Nanobody mutations at a surface of alpha-ketoglutarate decarboxylase

An arginine on a loop of the target had drawn several of the starting nanobody's polar side chains around it. The target was a protein from Flavobacteriales listed as alpha-ketoglutarate decarboxylase, possibly just one domain of it. Every structure and outcome here was computed, and none came from an experiment.

The target sequence: MKKFIFLFTLLTCSIIFSQESDTNFWENVQFGGSFGLGFGNNSTTIAIAPSAIYNFNPSFALGLGAGYQYAKRGDFKNNVFSSSLLSFYNPIPEVQISAEFEQLFVNRTLGNIKDNFSYPALYLGAAYRVGRNISIGFRYDVLFDENQSIYGSAISPVFRVFF

The starting nanobody: QVQLAETGGGLVQPGGARTLSCAASESNFRDYIMGWYRQAPGKPRELVAEILNLGVSGYGDSLKGRFTISRDNAANTVNLQMNNLAPEDTALYYCNAALARPFPGPDYWGQGTQVTVSS

Co-folded model of the target and the binder:
């Protein structure tokens, strides 16, 4: 099943790419980012992630992002850098569905003790367009593991803007 | 790529009405968010109204109840009905088109049509 889903995804992406066959690549690129907040289980996170997306058609875009975030969970303080792959699907103009893969690189501190580690997150999200370039919504980390994650909850709000 | 031509500007007496029209030269007109913006001398350009393919519309805050945007996807036109015009509505009115995408854009602009409300 996982291999079939992977092959289906690759086939779908190939069909989309074959329909974009001109030198106007940069006309389909938008720059922007997201702002995120995380709460729960004695935890607070603030995140910003500059990003670029490529628009394939009126409903679908893929992109890349890089992020910084500060997260506090209990007495632990975390400085986090990340890289991400983004996908957006708008079944109607006002509603946006997202899938995001993020690799987090964490520098954790407790007093003078420091620890470094990394882990992946996979977010599924839904948002509503509240302005021409602006959406707000929520995302859920399907890889969330309370013992591994620096966040207190799998669900977080997200704010996005692209130009 | 999208060419926009505004019509319907001119001189109007206070309290009068005017309809602006914008014709688009694009065969996939239904894929665009259409809008009207205006700019008075010495002021920033501001949103007047915008309309999605399915007819959902939004208006600038200062324009409630007086202005109505509509679109005709068969004719590739968008119209702005302006009622109860006041001298403050004097501005150059621009037609705008933005390709509908997960985050709309890029924007295309017409040359504008002048609406002047005499005091």
């Amino acid at each position: 099943m996982k291999k079939f889903i992977f092959l289906f995804t690759l086939l779908t992406c190939s069909i989309i790419f074959s329909q974009e066959s001109d030198t106007n690549f940069w006309e389909n690129v938008q720059f922007g980012g997201s702002f995120g907040l995380g709460f729960g289980n004695n935890s607070t996170t603030i995140a910003i992630a500059p990003s670029a997306i490529y628009n394939f058609n009126p409903s679908f875009a893929l992109g890349l992002g890089a992020g910084y975030q500060y997260a506090k969970r209990g007495d632990f303080k975390n400085n986090v850098f990340s890289s991400s792959l983004l996908s957006f699907y708008n079944p109607i103009p006002e509603v946006q569905i997202s899938a995001e893969f993020e690799q987090l690189f964490v520098n954790r501190t407790l007093g003078n003790i420091k620890d470094n580690f990394s882990y992946p997150a996979l977010y599924l999200g839904a948002a509503y367009r509240v302005g021409r370039n602006i959406s707000i919504g929520f995302r859920y980390d399907v890889l969330f593991d309370e013992n591994q994650s620096i966040y207190g909850s799998a669900i977080s709000p997200v704010f996005r803007v692209f130009f | 790529q999208v060419q926009l031509a505004e019509t319907g500007g001119g001189l109007v007496q206070p309290g009068g009405a005017r309809t602006l029209s914008c014709a688009a030269s694009e065969s996939n007109f239904r894929d665009y968010i259409m809008g009207w913006y205006r700019q008075a001398p010495g002021k920033p350009r501001e949103l007047v109204a915008e309309i999605l393919n399915l007819g959902v519309s939004g208006y600038g805050d200062s324009l409630k109840g007086r202005f109505t945007i509509s679109r005709d996807n068969a004719a590739n036109t968008v119209n702005l009905q302006m009622n109860n015009l006041a001298p403050e509505d004097t501005a150059l009115y621009y037609c705008n088109a933005a390709l509908a995408r997960p985050f709309p854009g890029p924007d295309y602009w017409g040359q504008g049509t002048q609406v002047t409300v005499s005091s």

With both chains numbered sequentially, rather than by an antibody scheme, that arginine was Arg132. It formed salt bridges with the binder's Glu50 and Asp107 and a hydrogen bond with its Asn96. Nearby, the binder's CDR3 laid Arg101, Pro102 and Phe103 across the target's strands and loops, while Leu52 of CDR2 rested on target Pro93. Each mutant was made from the best design so far, called the reference, and compared with it.

1. With N96E+F103L, computed binding went down. The binder's Asn96 had hydrogen-bonded to target Arg132, and its Phe103 had lain against target Ile53, Phe88, Gln96, Arg160 and Phe162. The mutant could not be placed reliably on the target, so its new contacts were unknown. Either mutation, or both, could have been responsible, and neither was kept.

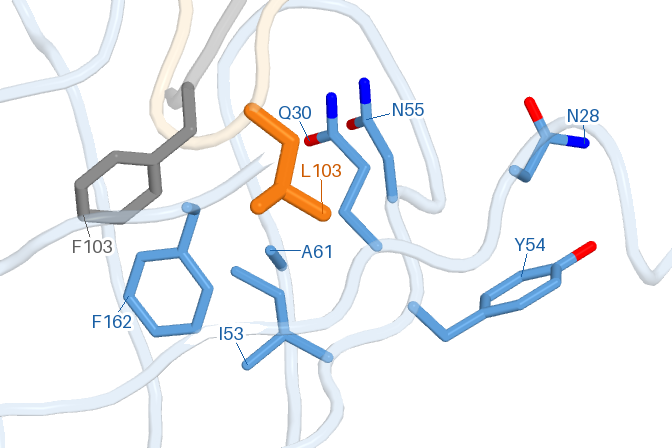
F103L near target Gln30, Ile53 and Phe162, with the old side chain in gray, the new one in orange and target residues in blue. Here and below, any dashes link polar atoms that lie close in one sampled model; some don't hold up in repeat predictions, and the text doesn't count them.

2. I33M+F103M lowered computed binding. Ile33, in the binder's CDR1, had only grazed target Arg132, whereas Phe103 had covered a broad patch. Methionine is hydrophobic but flexible, and may have been a poor substitute for a flat ring. With an uncertain placement and two changes at once, that remained a guess, and the starting design stayed the reference.

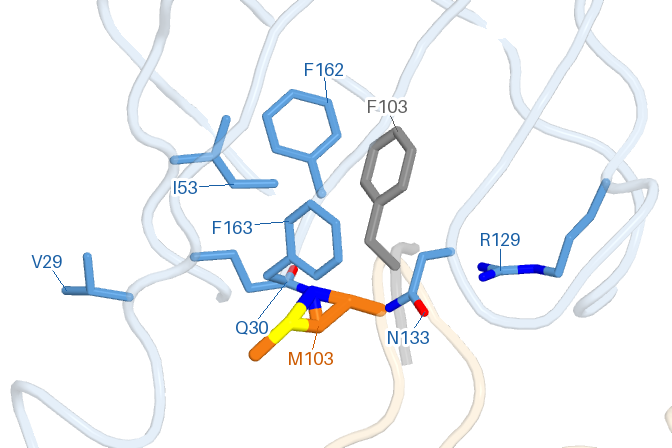
F103M with target Gln30, Ile53, Arg129 and Phe162.

3. Computed binding fell with R101T. The long arginine in the binder's CDR3 had stretched along target Gln30 and Asn55. A short, branched threonine probably could not reach as far over this polar surface, although the mutant gave no dependable complex in which to check. Arg101 stayed.

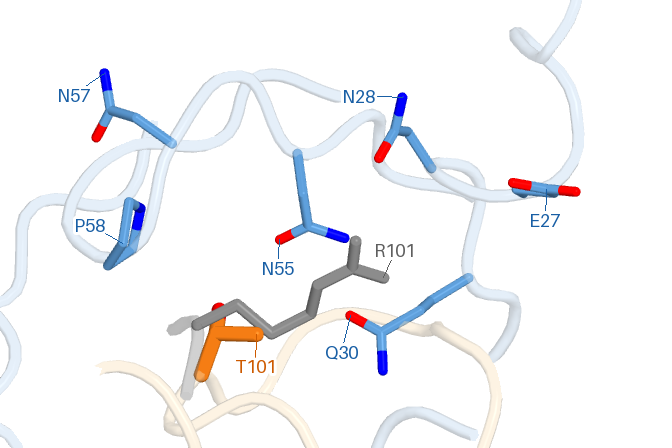
R101T overlaid on the earlier complex, near target Glu27, Asn28, Gln30 and Asn55.

4. G55R raised computed binding. The glycine in the binder's CDR2 had made no lasting contact, but the arginine lay against target Tyr128 and hydrogen-bonded to it, a pairing that suits a side chain with a flat, polar tip. Its neighbors engaged too: binder Leu52 met target Glu94, and binder Asn53 touched target Pro93 and made a backbone hydrogen bond to Glu94. These gains apparently outweighed the loss of a bond from the backbone of binder Pro102 to target Asn90. This mutant became the reference.

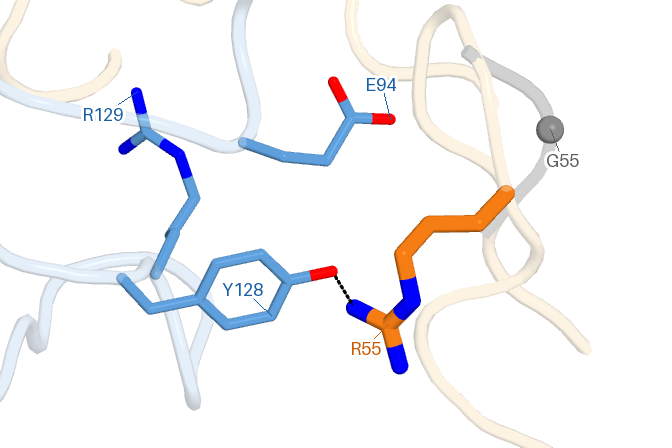
G55R with target Glu94, Tyr128 and Arg129.

5. For F103L, now on its own, computed binding went down. The leucine still touched target Gln30, Ile53 and Phe162, but it let go of Phe88, Gln96 and Arg160, and the backbone hydrogen bond to Gln30 disappeared. Being hydrophobic was evidently not enough at this binder position, where the patch seemed to need the breadth of the ring. Phe103 was retained.

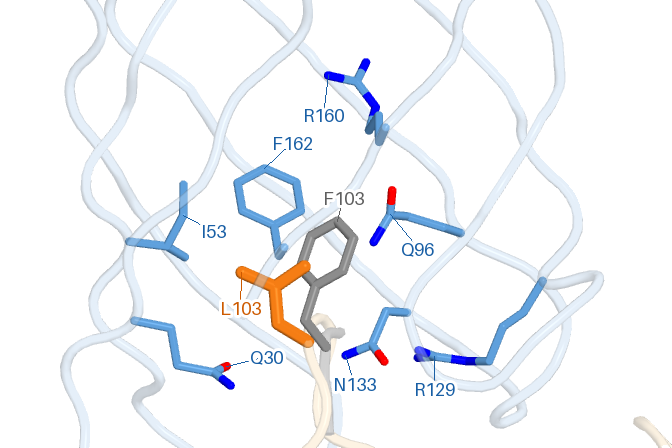
F103L with target Gln30, Ile53, Gln96, Arg160 and Phe162.

6. A98S left computed binding essentially unchanged. The alanine in the binder's CDR3 had just brushed target Arg132, and the serine hydroxyl formed a hydrogen bond to it. Perhaps an arginine already so well supplied with partners had little to gain from another, especially one that had to give up water to make the bond. The mutation was not adopted.

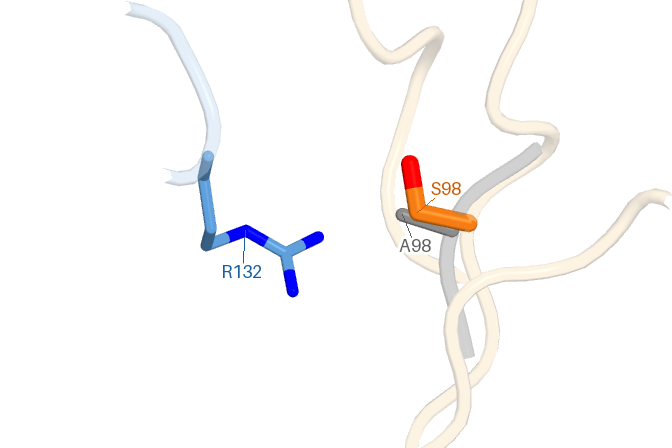
A98S beside target Arg132.

7. E50Q sent computed binding sharply down. The binder's Glu50 had formed a salt bridge with target Arg132, and the mutant had no trustworthy position on the target. Glutamine has nearly the same size and shape as glutamate but no charge, which pointed to the charge pair itself as an anchor. Glu50 stayed.

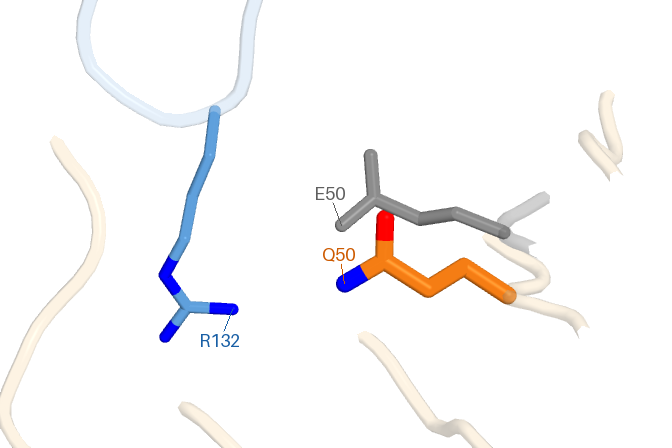
E50Q beside target Arg132.

8. With P104A, computed binding went up by a wide margin. The binder's proline had rested on target Arg132 and made a backbone hydrogen bond to target Gln30. Alanine kept both contacts, added a backbone bond to target Asn133, and paired main chain to main chain with Arg132. Proline lacks an amide hydrogen and restricts the backbone, so removing it plausibly let CDR3 settle more closely.

The rest of the loop shifted as well. The backbones of binder Ala100 and Arg101 bonded to target Arg129 and Pro58, respectively, and binder Phe103 reached target Asn133, while binder Pro102 slipped off target Ala61. The reference now carried G55R+P104A.

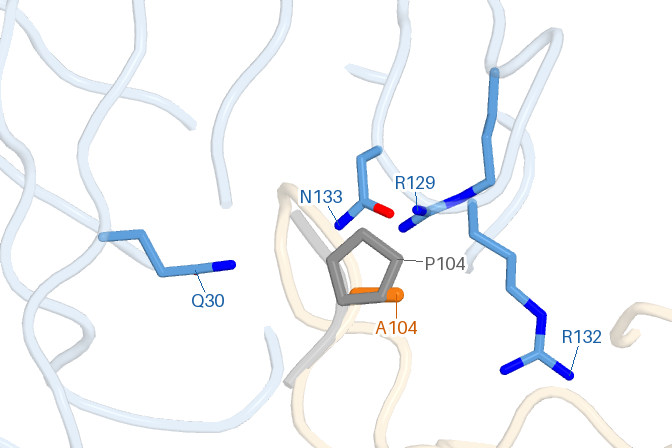
P104A with target Gln30, Arg129, Arg132 and Asn133.

9. Computed binding held about level with L52V. The binder's leucine had lain against target Glu94 and Arg129, and valine kept those contacts while adding Pro93. However, the backbones of binder Leu54 and Arg55 lost their hydrogen bonds to Glu94. Gain and loss may have cancelled, and Leu52 was kept.

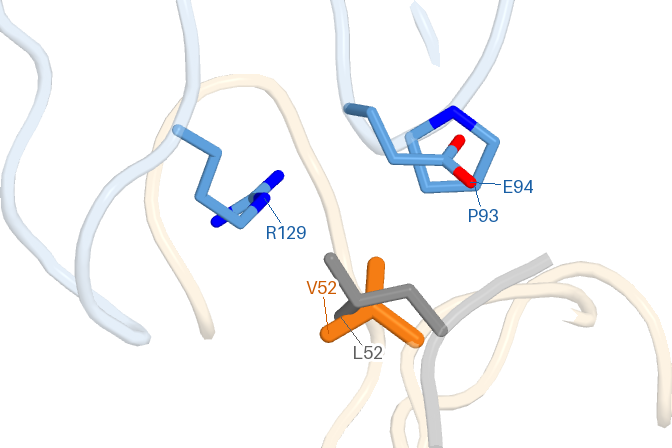
L52V with target Pro93, Glu94 and Arg129.

10. L54K brought computed binding down. The leucine in the binder's CDR2 had sat against target Ile92 and Glu94, with its backbone bonded to Glu94. Lysine made no persistent contact, even with that acidic residue, and binder Arg55 lost its backbone bond to Glu94 and its seat on target Tyr128. New contacts elsewhere, with target Pro93 and Ser135, did not compensate. A nonpolar side chain seemed better at holding this turn in place, so Leu54 remained.

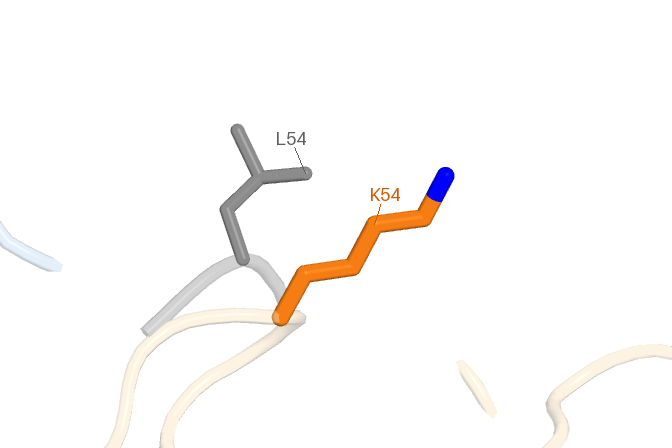
L54K, with no target residue near enough to be drawn.

11. A98Y+A104W produced a large drop in computed binding. Both binder alanines had been next to target Arg132, with Ala98 hardly touching it and Ala104 bonded to its backbone. Two bulky rings could well have crowded that space, but no credible complex emerged and their effects could not be separated. Both alanines were kept.

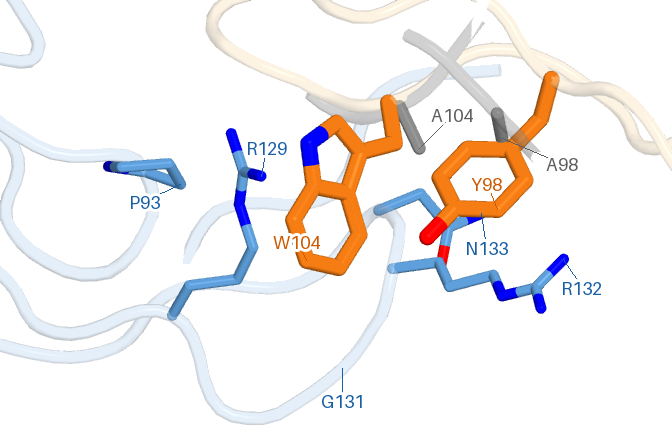
A98Y+A104W with target Pro93, Arg129, Arg132 and Asn133.

12. R30E made no real difference to computed binding. This position in the binder's CDR1 only skimmed target Pro93, whether it held arginine or glutamate. Reversing the charge probably mattered little because the side chain sat at the rim without a charged partner. The reference did not change.

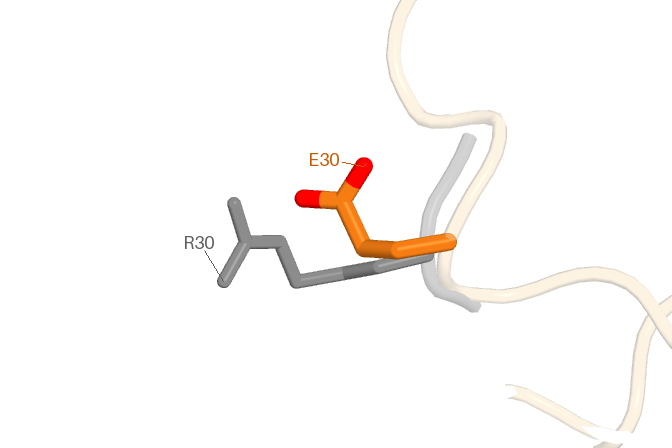
R30E, with no target residue close enough to appear.

13. Computed binding went down steeply with F103I. By this stage the binder's Phe103 had been touching target Ile53, Phe88, Gln96, Asn133, Arg160 and Phe162, and the mutant's placement was unreliable. Like leucine, isoleucine lacks the broad aromatic face, and its branch near the backbone may also have disturbed the loop. Phe103 stayed.

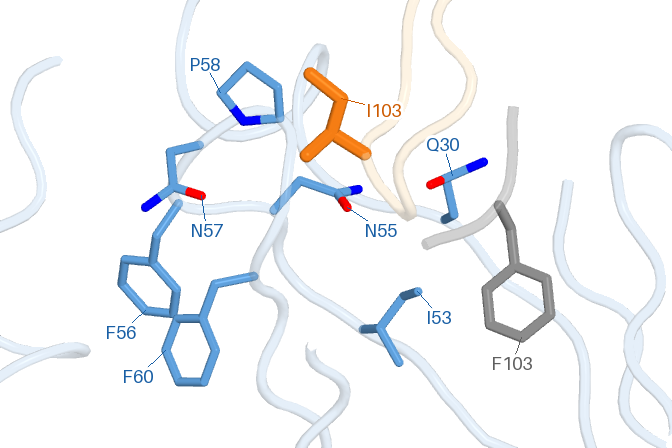
F103I overlaid on the earlier complex, near target Gln30, Ile53, Asn55 and Phe60.

14. R101W cut computed binding heavily. In the reference, the binder's Arg101 ran along target Asn55 and hydrogen-bonded to target Asn28 and the backbone of Glu27, while its own backbone bonded to target Pro58 and Arg129. The tryptophan mutant found no convincing position. Since both a small and a large replacement had done worse, arginine's flexible reach and hydrogen-bonding tip seemed to matter more than bulk, and it was retained.

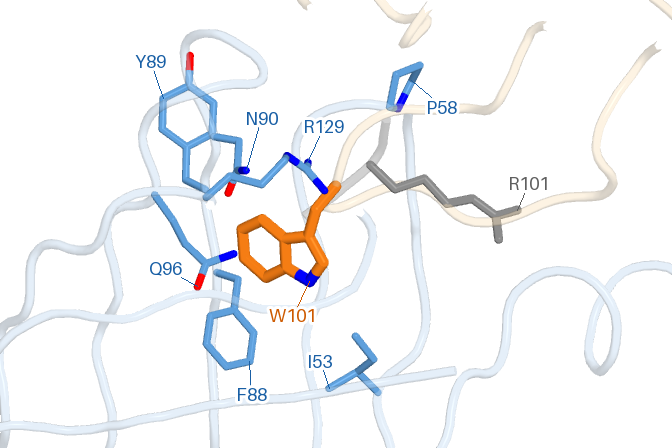
R101W overlaid on the earlier complex, near target Ile53, Pro58, Phe88 and Arg129.

15. Under A104V, computed binding fell a long way. The binder's valine still touched target Arg132 and bonded through its backbone to Gln30, but the backbone bonds to Arg132 and Asn133 vanished. Binder Ala100 and Arg101 also lost backbone bonds to target Arg129 and Pro58, and the loop looked much as it had with proline. Valine has an amide hydrogen, so having one was not sufficient: the side chain apparently also had to be small. Ala104 stayed.

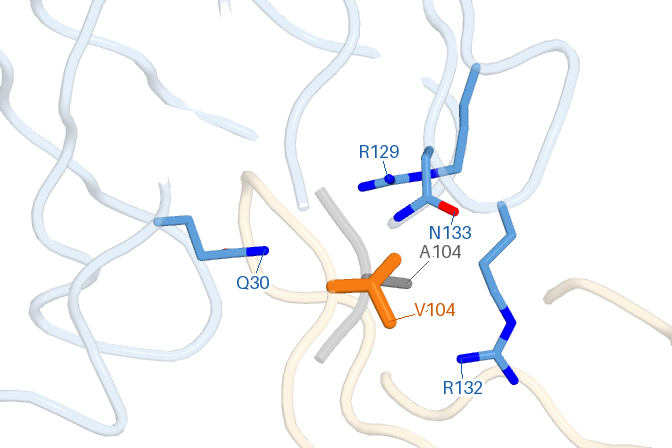
A104V with target Gln30, Arg129, Arg132 and Asn133.

16. L52Q reduced computed binding. The binder's glutamine touched target Pro93 but gave up leucine's contacts with Glu94 and Arg129. Binder Asn53 left Pro93, and the backbones of binder Leu54 and Arg55 released Glu94. Arg55 gained a salt bridge to Glu94, and binder Pro102 a backbone bond to target Asn90, without making up the difference. Given that valine had been tolerated, position 52 appeared to prefer a nonpolar side chain, and leucine remained.

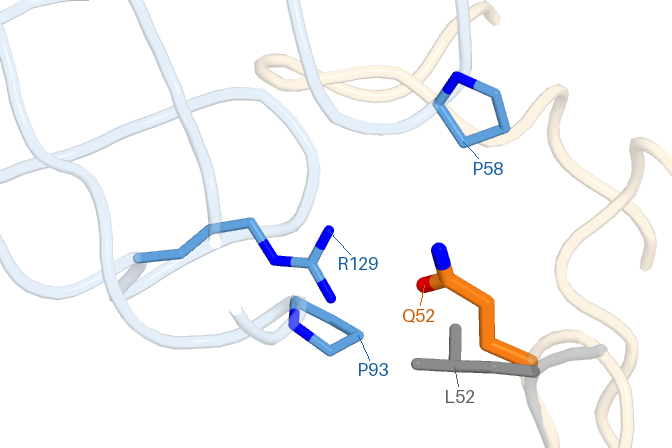
L52Q with target Pro58, Pro93 and Arg129.

17. With N53V+S57L, computed binding went up. In the binder's CDR2, Val53 did what the asparagine had done, resting on target Pro93 and bonding through its backbone to Glu94. Ser57 had made no steady contact, whereas Leu57 covered target Val130, Gly131 and Arg132. That added packing was a plausible source of the gain, but neither mutation was tested alone, and valine may also have suited the proline better. Both were carried forward.

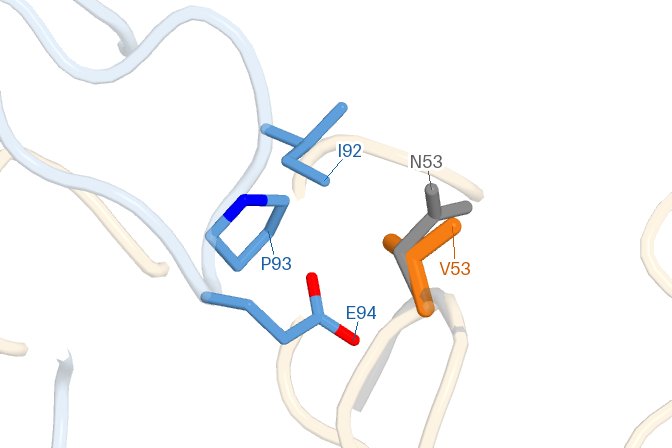
N53V with target Ile92, Pro93 and Glu94.

The best design overall was therefore N53V+G55R+S57L+P104A. Its computed binding was far above that of the starting nanobody, and its interface was predicted with confidence.

The final sequence: QVQLAETGGGLVQPGGARTLSCAASESNFRDYIMGWYRQAPGKPRELVAEILVLRVLGYGDSLKGRFTISRDNAANTVNLQMNNLAPEDTALYYCNAALARPFAGPDYWGQGTQVTVSS

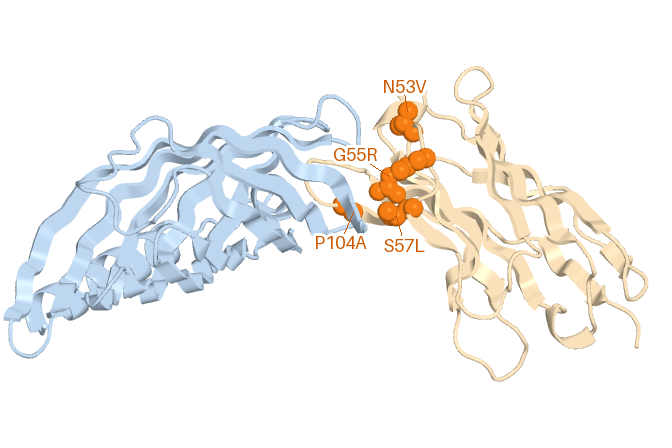
The whole final complex, with the target in pale blue, the binder in pale orange and the side chains that differ from the start as orange spheres.

What, then, did this target want from a binder? At target Arg132, the predictions favored a negative charge at binder position 50, accompanied by Asp107 and Asn96, whose separate contributions were not tested. In CDR3 they favored arginine at 101 to reach the target's polar edge at Glu27 and Asn28, and phenylalanine at 103 to cover the patch around target Ile53, Phe88 and Phe162. A small alanine at 104 appeared to let the backbone bond to target Arg132 and Asn133.

In CDR2, the predictions favored nonpolar side chains at 52 and 54 against the target's Ile92 to Glu94 loop, and arginine at 55 against target Tyr128. Valine at 53 and leucine at 57 were favored as a pair. They argued against neutralizing Glu50, replacing the ring at 103 with an aliphatic chain, putting threonine or tryptophan at 101, placing proline or valine at 104, and introducing glutamine at 52 or lysine at 54. A charge reversal at the rim and an extra hydrogen bond to target Arg132 did little for predicted binding, whereas the gains came when the binder's loops met more of the target with both side chain and backbone.